Engineer: The target is a response regulator with a CheY-like receiver domain and a winged-helix DNA-binding domain. The site spans helices and loops of the receiver domain, and the binder is an antibody Fv.

Target sequence: MGANGPCTLLLVEDESRLRNLVAQVLKCEGYGVVEAADGREGVERFHDSGPFDLLLVDLNLPVFSGVEVCRQVRASDPDQRIMICSAAILADHERDLSLLGIGHFLTKPYRAEDLLAHIAFELAPRGRELATAPFKTRAL

Starting Fv: VH: QVQLVQSGAEVKKPGASVKVSCKASGYTFTSYVMHWVRQAPGQGLEWMGRINASRGITKYAPRLQDRVTMTRDTSTSTVYMELSSLRSEDTAVYYCARNGPYGMEYWGQGTTVTVSS VL: DVVMTQSPLSLPVTLGQPASISCKSSQSIDSEIISLFLNWFQQRPGQSPRRLIYEVSNRDSGVPDRFSGSGSGTDFTLKISRVEAEDVGVYYCMQNLLDYSTFGQGTRLEIK

Backbone model:
């Protein structure tokens, strides 16, 4: 819904309780939210329910890993904004994601206010020349 | 059934500009990136840049970024490539190519641009 | 920027014999994921380019099985097991690393 609607997010998170909680927080903030429970569904929703202003992707997903979701999304839309939400971010993950141009991380657990701040930062209008440093946050 | 139909041949003088169009059909226009690639006579393929059809965001080859502009019109499913300050070495066939998940899967028929004095 | 270097640039081949084309990238990237964006194209005389191989080794739809791709890191190869008359044309490798595409110089395959 471009300039005439709310920002729309794709939330790729396999844990149903967390996914439901996060989706409600985002909806209460006025975002449109499409949910996916695994990596394959994430890629499918990206293609059939888009466009999205931001993807929120967990790294540890069944079927497709979060890195594979990011790879497939970048192959189709190199400008899609993506934020990684994960409990642990290994050096190999950071390396693979940096080769895909993805550098915005939110470490679990996080608070709703920090999640919303990170989303607002990523959605702010800016050129692509600025690199986003990883963020560290607290429990959600 | 994906089709990319480009505008017709152009003859230009040095210093002028040219704007080539590429009309897409057979797919959801805003779900894919469109690339522009040119080929001078007897030469290889040179990537010029690409445009995100949904977002309008562009990336250009460094050699050309001062002279190339890519735009799109989502209402007509058309992308445009404009090259300014033309020189004789810009004489080439210009192609649009749609990016699939793994690269430039579909190509237009090409548009010959001739720059001559 | 990534430079893709092909060899040979001219490849005369006898009908029915194999052909092999090398493509080397100027940047060594220590991840197999990035090399998966390597593609091969065929351009027959007077035609637009056609994708043959995607992700290093996957044949596109309708591409004969005599074409195969391989490689990793910075070194990639396109092979034609038995060259046919219809294979005449120019072959290009392409890499799309970090949203920038670069083509090799092309290899002109001719029947001698």
């Amino acid at each position: 819904m471009g300039a005439n609607g709310p920002c729309t997010l794709l939330l790729v998170e396999d844990e149903s309780r967390l996914r439901n909680l996060v989706a409600q927080v985002l909806k209460c903030e006025g975002y449109g939210v499409v949910e996916a429970a695994d990596g394959r569904e994430g890629v499918e929703r990206f293609h059939d329910s888009g466009p999205f202003d931001l993807l929120l992707v967990d790294l540890n997903l069944p079927v497709f890993s979060g890195v594979e979701v990011c790879r497939q999304v970048r192959a189709s839309d190199p400008d899609q904004r993506i934020m990684i939400c994960s409990a642990a971010i290994l050096a190999d993950h950071e390396r693979d994601l940096s080769l895909l141009g993805i550098g915005h991380f939110l470490t679990k657990p996080y608070r709703a206010e920090d999640l919303l701040a990170h989303i607002a930062f990523e959605l702010a209008p800016r050129g692509r020349e600025l690199a986003t440093a990883p963020f560290k946050t607290r429990a959600l | 059934q994906v089709q990319l139909v480009q505008s017709g041949a152009e003859v230009k003088k040095p210093g002028a500009s040219v704007k080539v169009s590429c009309k897409a059909s057979g797919y959801t226009f805003t779900s894919y990136v469109m690339h522009w690639v040119r080929q001078a006579p007897g030469q290889g393929l040179e990537w010029m840049g690409r445009i995100n059809a949904s977002r309008g965001i562009t990336k250009y080859a460094p050699r050309l970024q001062d002279r190339v502009t890519m735009t799109r019109d989502t209402s007509t499913s058309t992308v445009y490539m404009e090259l300014s300050s033309l020189r004789s070495e810009d004489t080439a066939v210009y192609y649009c190519a749609r990016n699939g998940p793994y690269g430039m899967e579909y190509w237009g028929q090409g548009t010959t641009v001739t720059v001559s004095s | 920027d990534v430079v893709m270097t092909q060899s040979p640039l001219s490849l005369p081949v006898t009908l029915g014999q194999p052909a092999s084309i090398s493509c080397k990238s100027s940047q060594s990237i220590d991840s197999e994921i990035i090399s998966l964006f390597l593609n091969w194209f065929q351009q027959r005389p007077g035609q637009s380019p056609r994708r043959l191989i995607y992700e290093v080794s996957n044949r596109d739809s309708g591409v004969p099985d005599r074409f195969s791709g391989s490689g990793s890191g910075t070194d990639f190869t396109l092979k034609i097991s038995r060259v046919e008359a219809e294979d005449v044309g120019v072959y290009y490798c392409m890499q799309n690393l970090l949203d920038y595409s670069t083509f090799g110089q092309g290899t002109r395959l001719e029947i001698k």

Analyst: All structures and binding effects here come from prediction, not laboratory measurement. HC and LC mark the antibody's heavy and light chains, each numbered sequentially; unprefixed residues are the target's. The reference is the best design so far.

Engineer: HC S31 grazes S76, and LC F37 grazes A75 and L100. HC R55 salt-bridges D77, hydrogen-bonds to Q80 and the F52 backbone, and lies against D79 and Q80. What is predicted for HC S31->N + HC R55->N + LC F37->Y?

Analyst: Decline. No reliable pose emerges. Losing the salt bridge is a plausible cause, but the replacements are not separated.

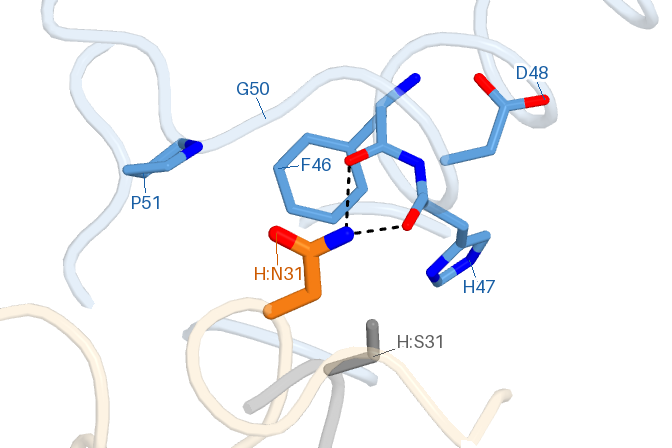
HC S31->N, old side chain gray and new orange, with target F46, H47, D48, G50 and P51 in blue. These views use one predicted model apiece and draw its polar contacts as dashes; the text counts only contacts that most of the models share.

Engineer: LC D99 rests on P78, near the like-charged D79. Does HC R55->N + LC D99->N improve or worsen predicted binding?

Analyst: Worsens it, leaving the pose uncertain. Any relief of repulsion apparently fails to offset losing the arginine.

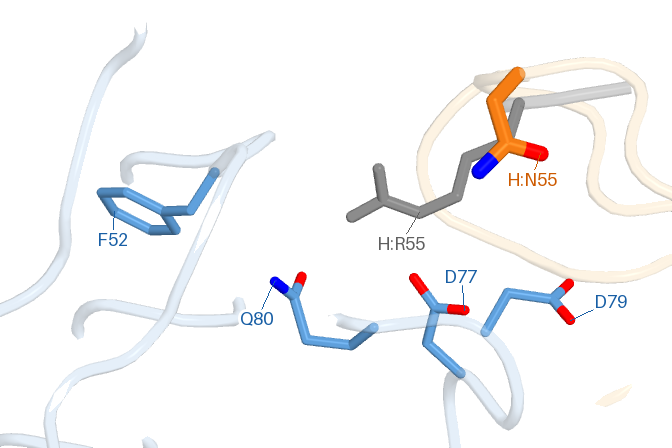
HC R55->N with target F52, D77, D79 and Q80.

Engineer: LC I33 leans on D96. Does HC R55->K + LC I33->N strengthen or weaken the modelled complex?

Analyst: Weakens it, with no dependable pose. Lysine may not reproduce arginine's hydrogen bonds, or asparagine may sacrifice useful packing.

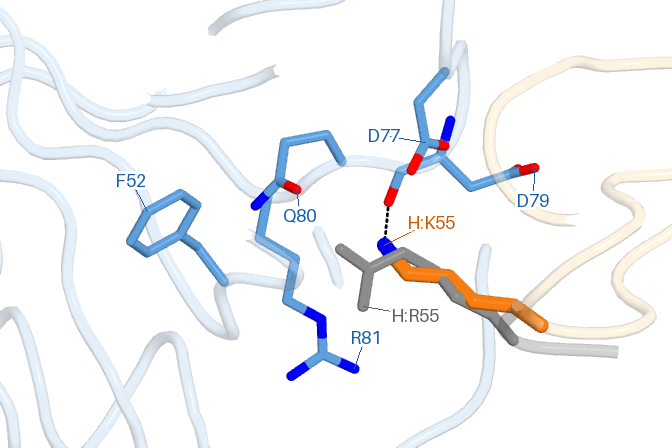
HC R55->K with target F52, D77, D79, Q80 and R81.

Engineer: LC S31 hydrogen-bonds to D96. What is the expected affinity change for HC R55->W + LC S31->E + LC D99->L?

Analyst: A decrease. The contacts are unresolved, but removing a positive charge near D77 and adding a negative one near D96 could both hurt.

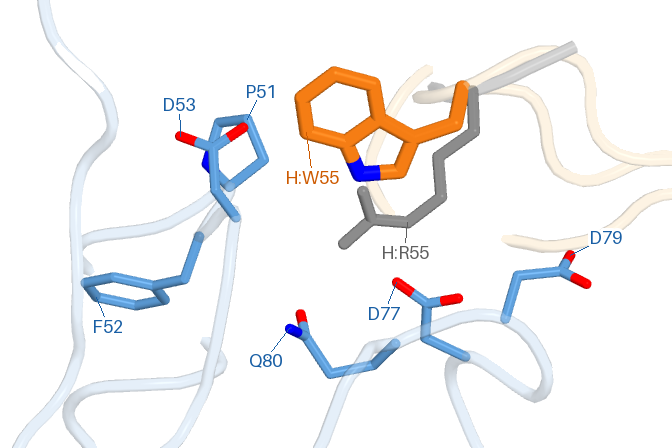
HC R55->W overlaid on the reference pose, with target F52, D77, D79 and Q80.

Engineer: HC N52 hydrogen-bonds to D77 and D79. True or false: HC N52->D is predicted to outperform the reference.

Analyst: False, it is predicted to underperform. No clear pose forms, probably because a hydrogen-bond donor becomes a negative charge beside two aspartates.

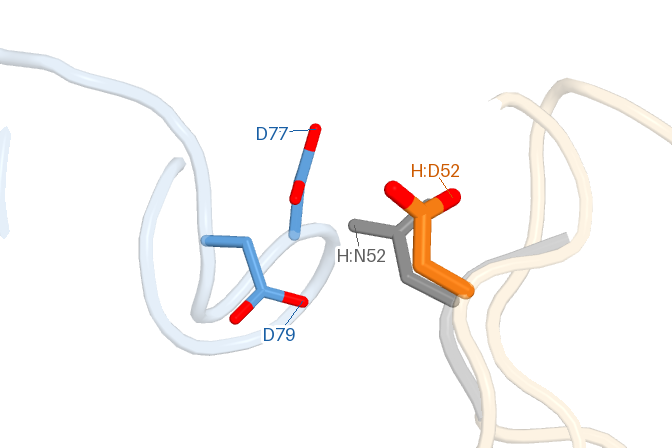
HC N52->D overlaid on the reference pose, with target D77 and D79.

Engineer: Consider LC I34->L + LC L36->K, where neither original residue has a steady target contact. Does it raise, lower or preserve predicted binding?

Analyst: Raises it, and this becomes the reference. LC L34 meets L99 and LC K36 lies against R71, so added packing may explain the gain. Elsewhere, HC R50 reaches P78, HC P101 meets H47, and HC N99 hydrogen-bonds to the S76 backbone. HC V33 and LC D99 lose their packing against P78, as does LC L98 against L99.

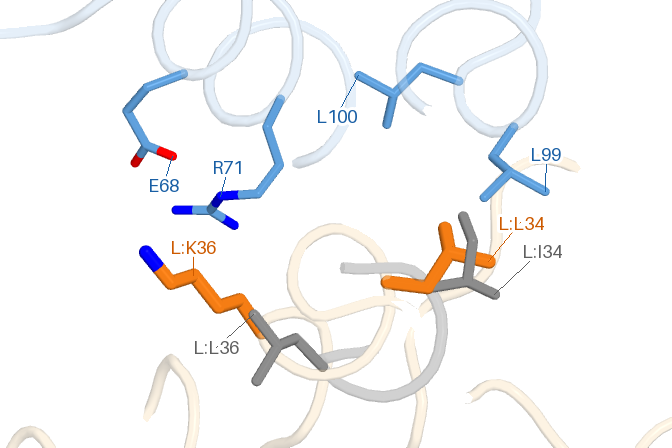
LC I34->L + LC L36->K with target E68, R71, L99 and L100.

Engineer: LC K36 now contacts R71, while LC N96 brushes A75. How would you sum up the prediction for LC K36->L + LC N96->D?

Analyst: A steep decline, without a trustworthy pose. The lysine's contact may matter, or aspartate may be costly to bury near A75.

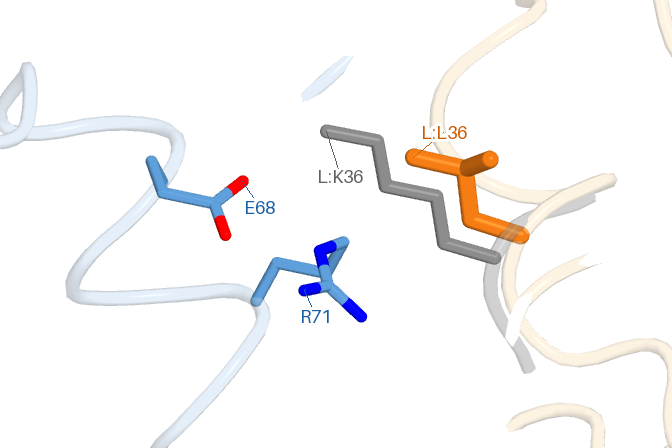
LC K36->L with target E68 and R71.

Engineer: LC F37 nestles against R71, R74, A75 and L100. Does LC K36->L + LC F37->Y improve or worsen computed binding?

Analyst: Worsens it greatly, with placement uncertain. Suspicion falls again on losing the lysine, although tyrosine's hydroxyl could also crowd its neighbours.

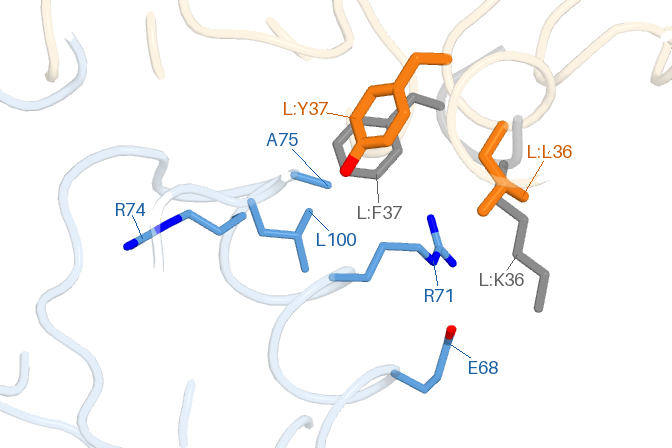
LC K36->L + LC F37->Y with target E68, R71, R74, A75 and L100.

Engineer: LC I33 sits against R71, D96 and L100. Does LC I33->L strengthen or weaken the predicted complex?

Analyst: Weakens it sharply, and no reliable pose remains. Leucine has the same size and similar hydrophobicity, so isoleucine's branching probably matters for fit or loop shape.

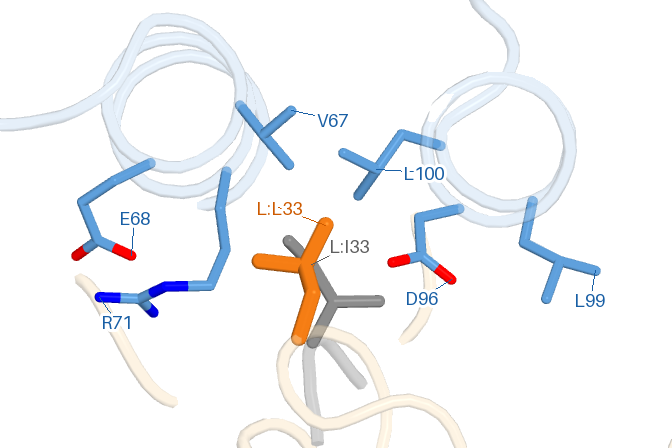
LC I33->L with target R71, D96, L99 and L100.

Engineer: HC R50 salt-bridges D79 and rests on P78; HC P101 touches H47. What affinity change is expected for HC R50->K + HC P101->L?

Analyst: A large decrease, with contacts unresolved. Lysine may reach D79 less well, or leucine may fit poorly beside H47.

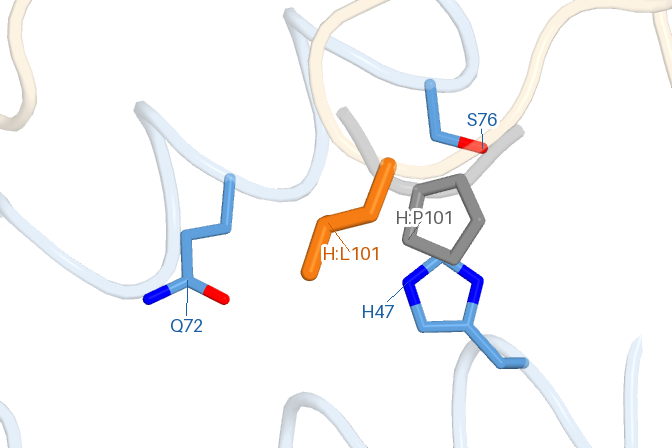
HC P101->L overlaid on the reference pose, with target H47, Q72 and S76.

Engineer: HC V33 only skims S76, D77 and P78. True or false: HC V33->I + HC R50->F binds better than the reference in the predictions.

Analyst: False, it falls far behind and has no convincing pose. Phenylalanine cannot salt-bridge D79, a likely cost, though the larger isoleucine may contribute.

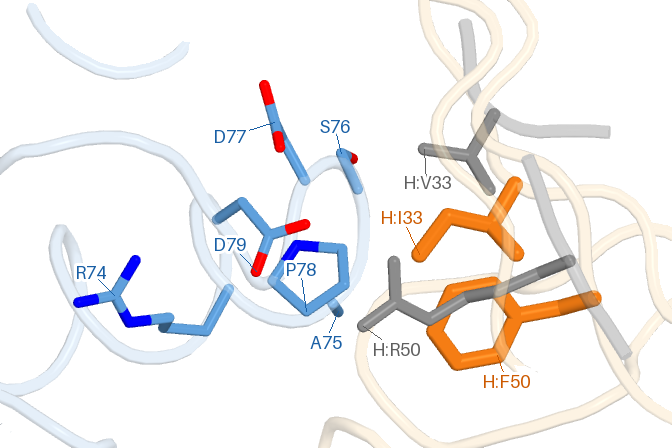
HC V33->I + HC R50->F with target R74 through D79.

Engineer: Consider HC M104->I + LC D30->E. Neither position steadily touches the target in the reference. Does predicted binding rise, fall or hold?

Analyst: It rises, and both replacements carry forward. Neither new residue makes a steady contact. HC G103 gains a backbone-to-backbone hydrogen bond with A75, while HC N99 loses its bond to A75 and LC F37 its packing against R74. A loop adjustment is possible, but the contacts leave the gain unexplained.

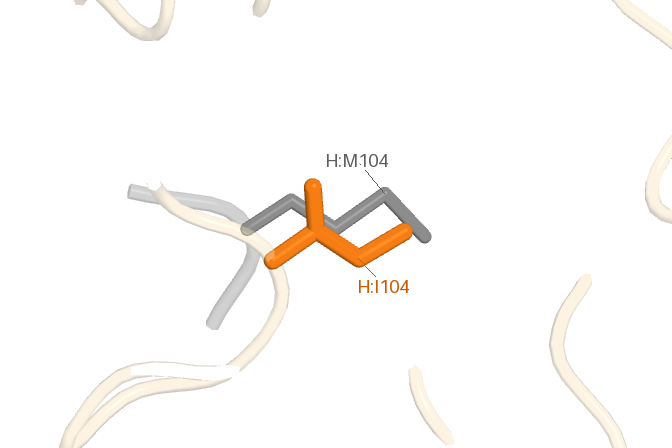
HC M104->I, with no target residue close enough to draw.

Engineer: HC G100 grazes A75 and S76; LC F37 presses against R71, A75 and L100. Briefly, what is predicted for HC G100->L + LC F37->I?

Analyst: A large decline, with no settled pose. Leucine may not fit where glycine does, and isoleucine lacks the ring's broad packing face.

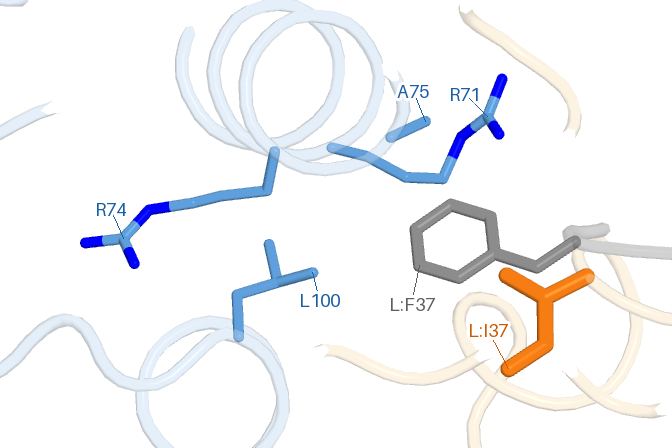
LC F37->I with target R71, R74, A75 and L100.

Engineer: HC R55 holds D77 and the F52 backbone, while HC Y102 brushes Q72 and A75. Does HC R55->Y + HC Y102->V + LC F37->V improve or worsen modelled binding?

Analyst: Worsens it substantially. The pose is uncertain, but giving up both a salt bridge and aromatic packing could explain it.

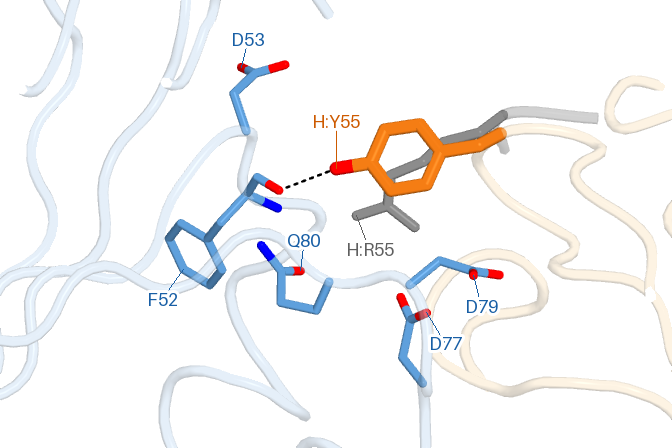
HC R55->Y with target F52, D53, D77, D79 and Q80.

Engineer: HC P101 rests against H47. Does HC P101->R strengthen or weaken the predicted complex?

Analyst: Strengthens it, making this the reference. Arginine keeps the H47 contact without adding another, so contacts alone don't explain the gain. Its charge may suit the acidic surroundings.

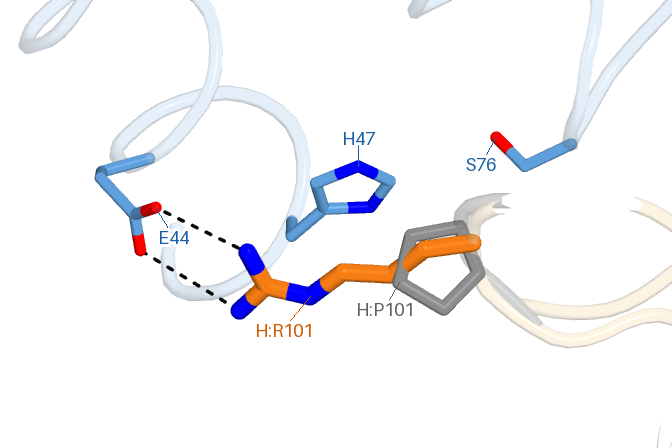
HC P101->R with target E44, H47 and S76.

Engineer: HC Y32 and LC E32 lack steady target contacts, and HC Y102 just reaches A75. What is the expected affinity change for HC Y32->H + HC Y102->H + LC E32->D?

Analyst: An increase, and all three are kept. Their own contacts are unchanged, but HC N52 and HC R55 gain packing against D79, and LC I33 against L99. The benefit may be indirect and cannot be assigned to one replacement.

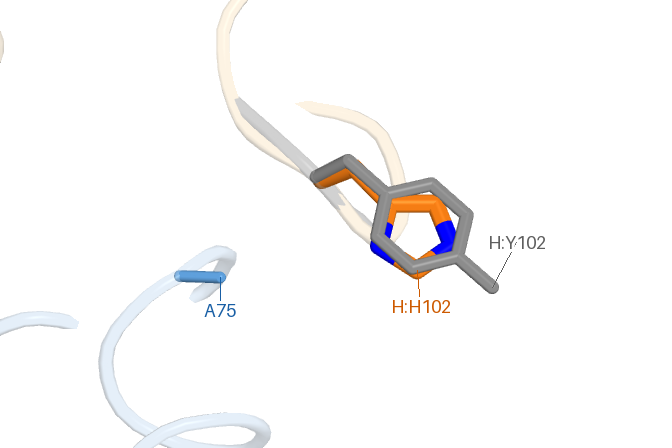
HC Y102->H with target A75.

Engineer: Which design is best overall?

Analyst: That variant, which is predicted to bind far better than the start. It carries HC Y32->H + HC P101->R + HC Y102->H + HC M104->I + LC D30->E + LC E32->D + LC I34->L + LC L36->K.

Its sequence: VH: QVQLVQSGAEVKKPGASVKVSCKASGYTFTSHVMHWVRQAPGQGLEWMGRINASRGITKYAPRLQDRVTMTRDTSTSTVYMELSSLRSEDTAVYYCARNGRHGIEYWGQGTTVTVSS VL: DVVMTQSPLSLPVTLGQPASISCKSSQSIESDILSKFLNWFQQRPGQSPRRLIYEVSNRDSGVPDRFSGSGSGTDFTLKISRVEAEDVGVYYCMQNLLDYSTFGQGTRLEIK

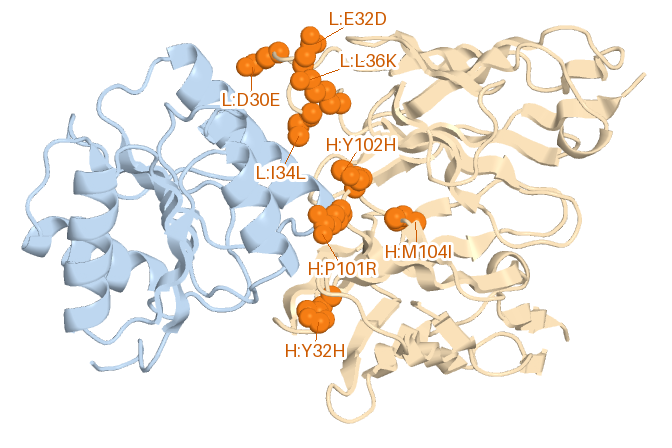
The final complex, target pale blue and binder pale orange, with side chains that differ from the start as orange spheres.

Engineer: What does this target want from a binder?

Analyst: At the acidic D77 and D79 loop, the predictions favor positive charges and hydrogen-bond donors: HC R50, HC N52 and HC R55. They also favor HC R101, which touches H47 and, in the confidently modelled final interface, salt-bridges D48. HC S31, HC N99 and HC G103 hydrogen-bond to the backbone at A75 or S76.

Around R71, L99 and L100, they favor closely fitting hydrophobic side chains: LC I33, LC L34, LC F37 and LC L98. LC S31 hydrogen-bonds to D96. LC K36 lies against R71 despite their like charges, perhaps helped by the salt bridge from LC E55 to R71.

The clearest things to avoid are HC N52->D and LC I33->L, each unfavorable alone. Every variant replacing HC R50, HC R55, LC K36 or LC F37 also loses predicted affinity, though always alongside other replacements, so the case for keeping each is less direct.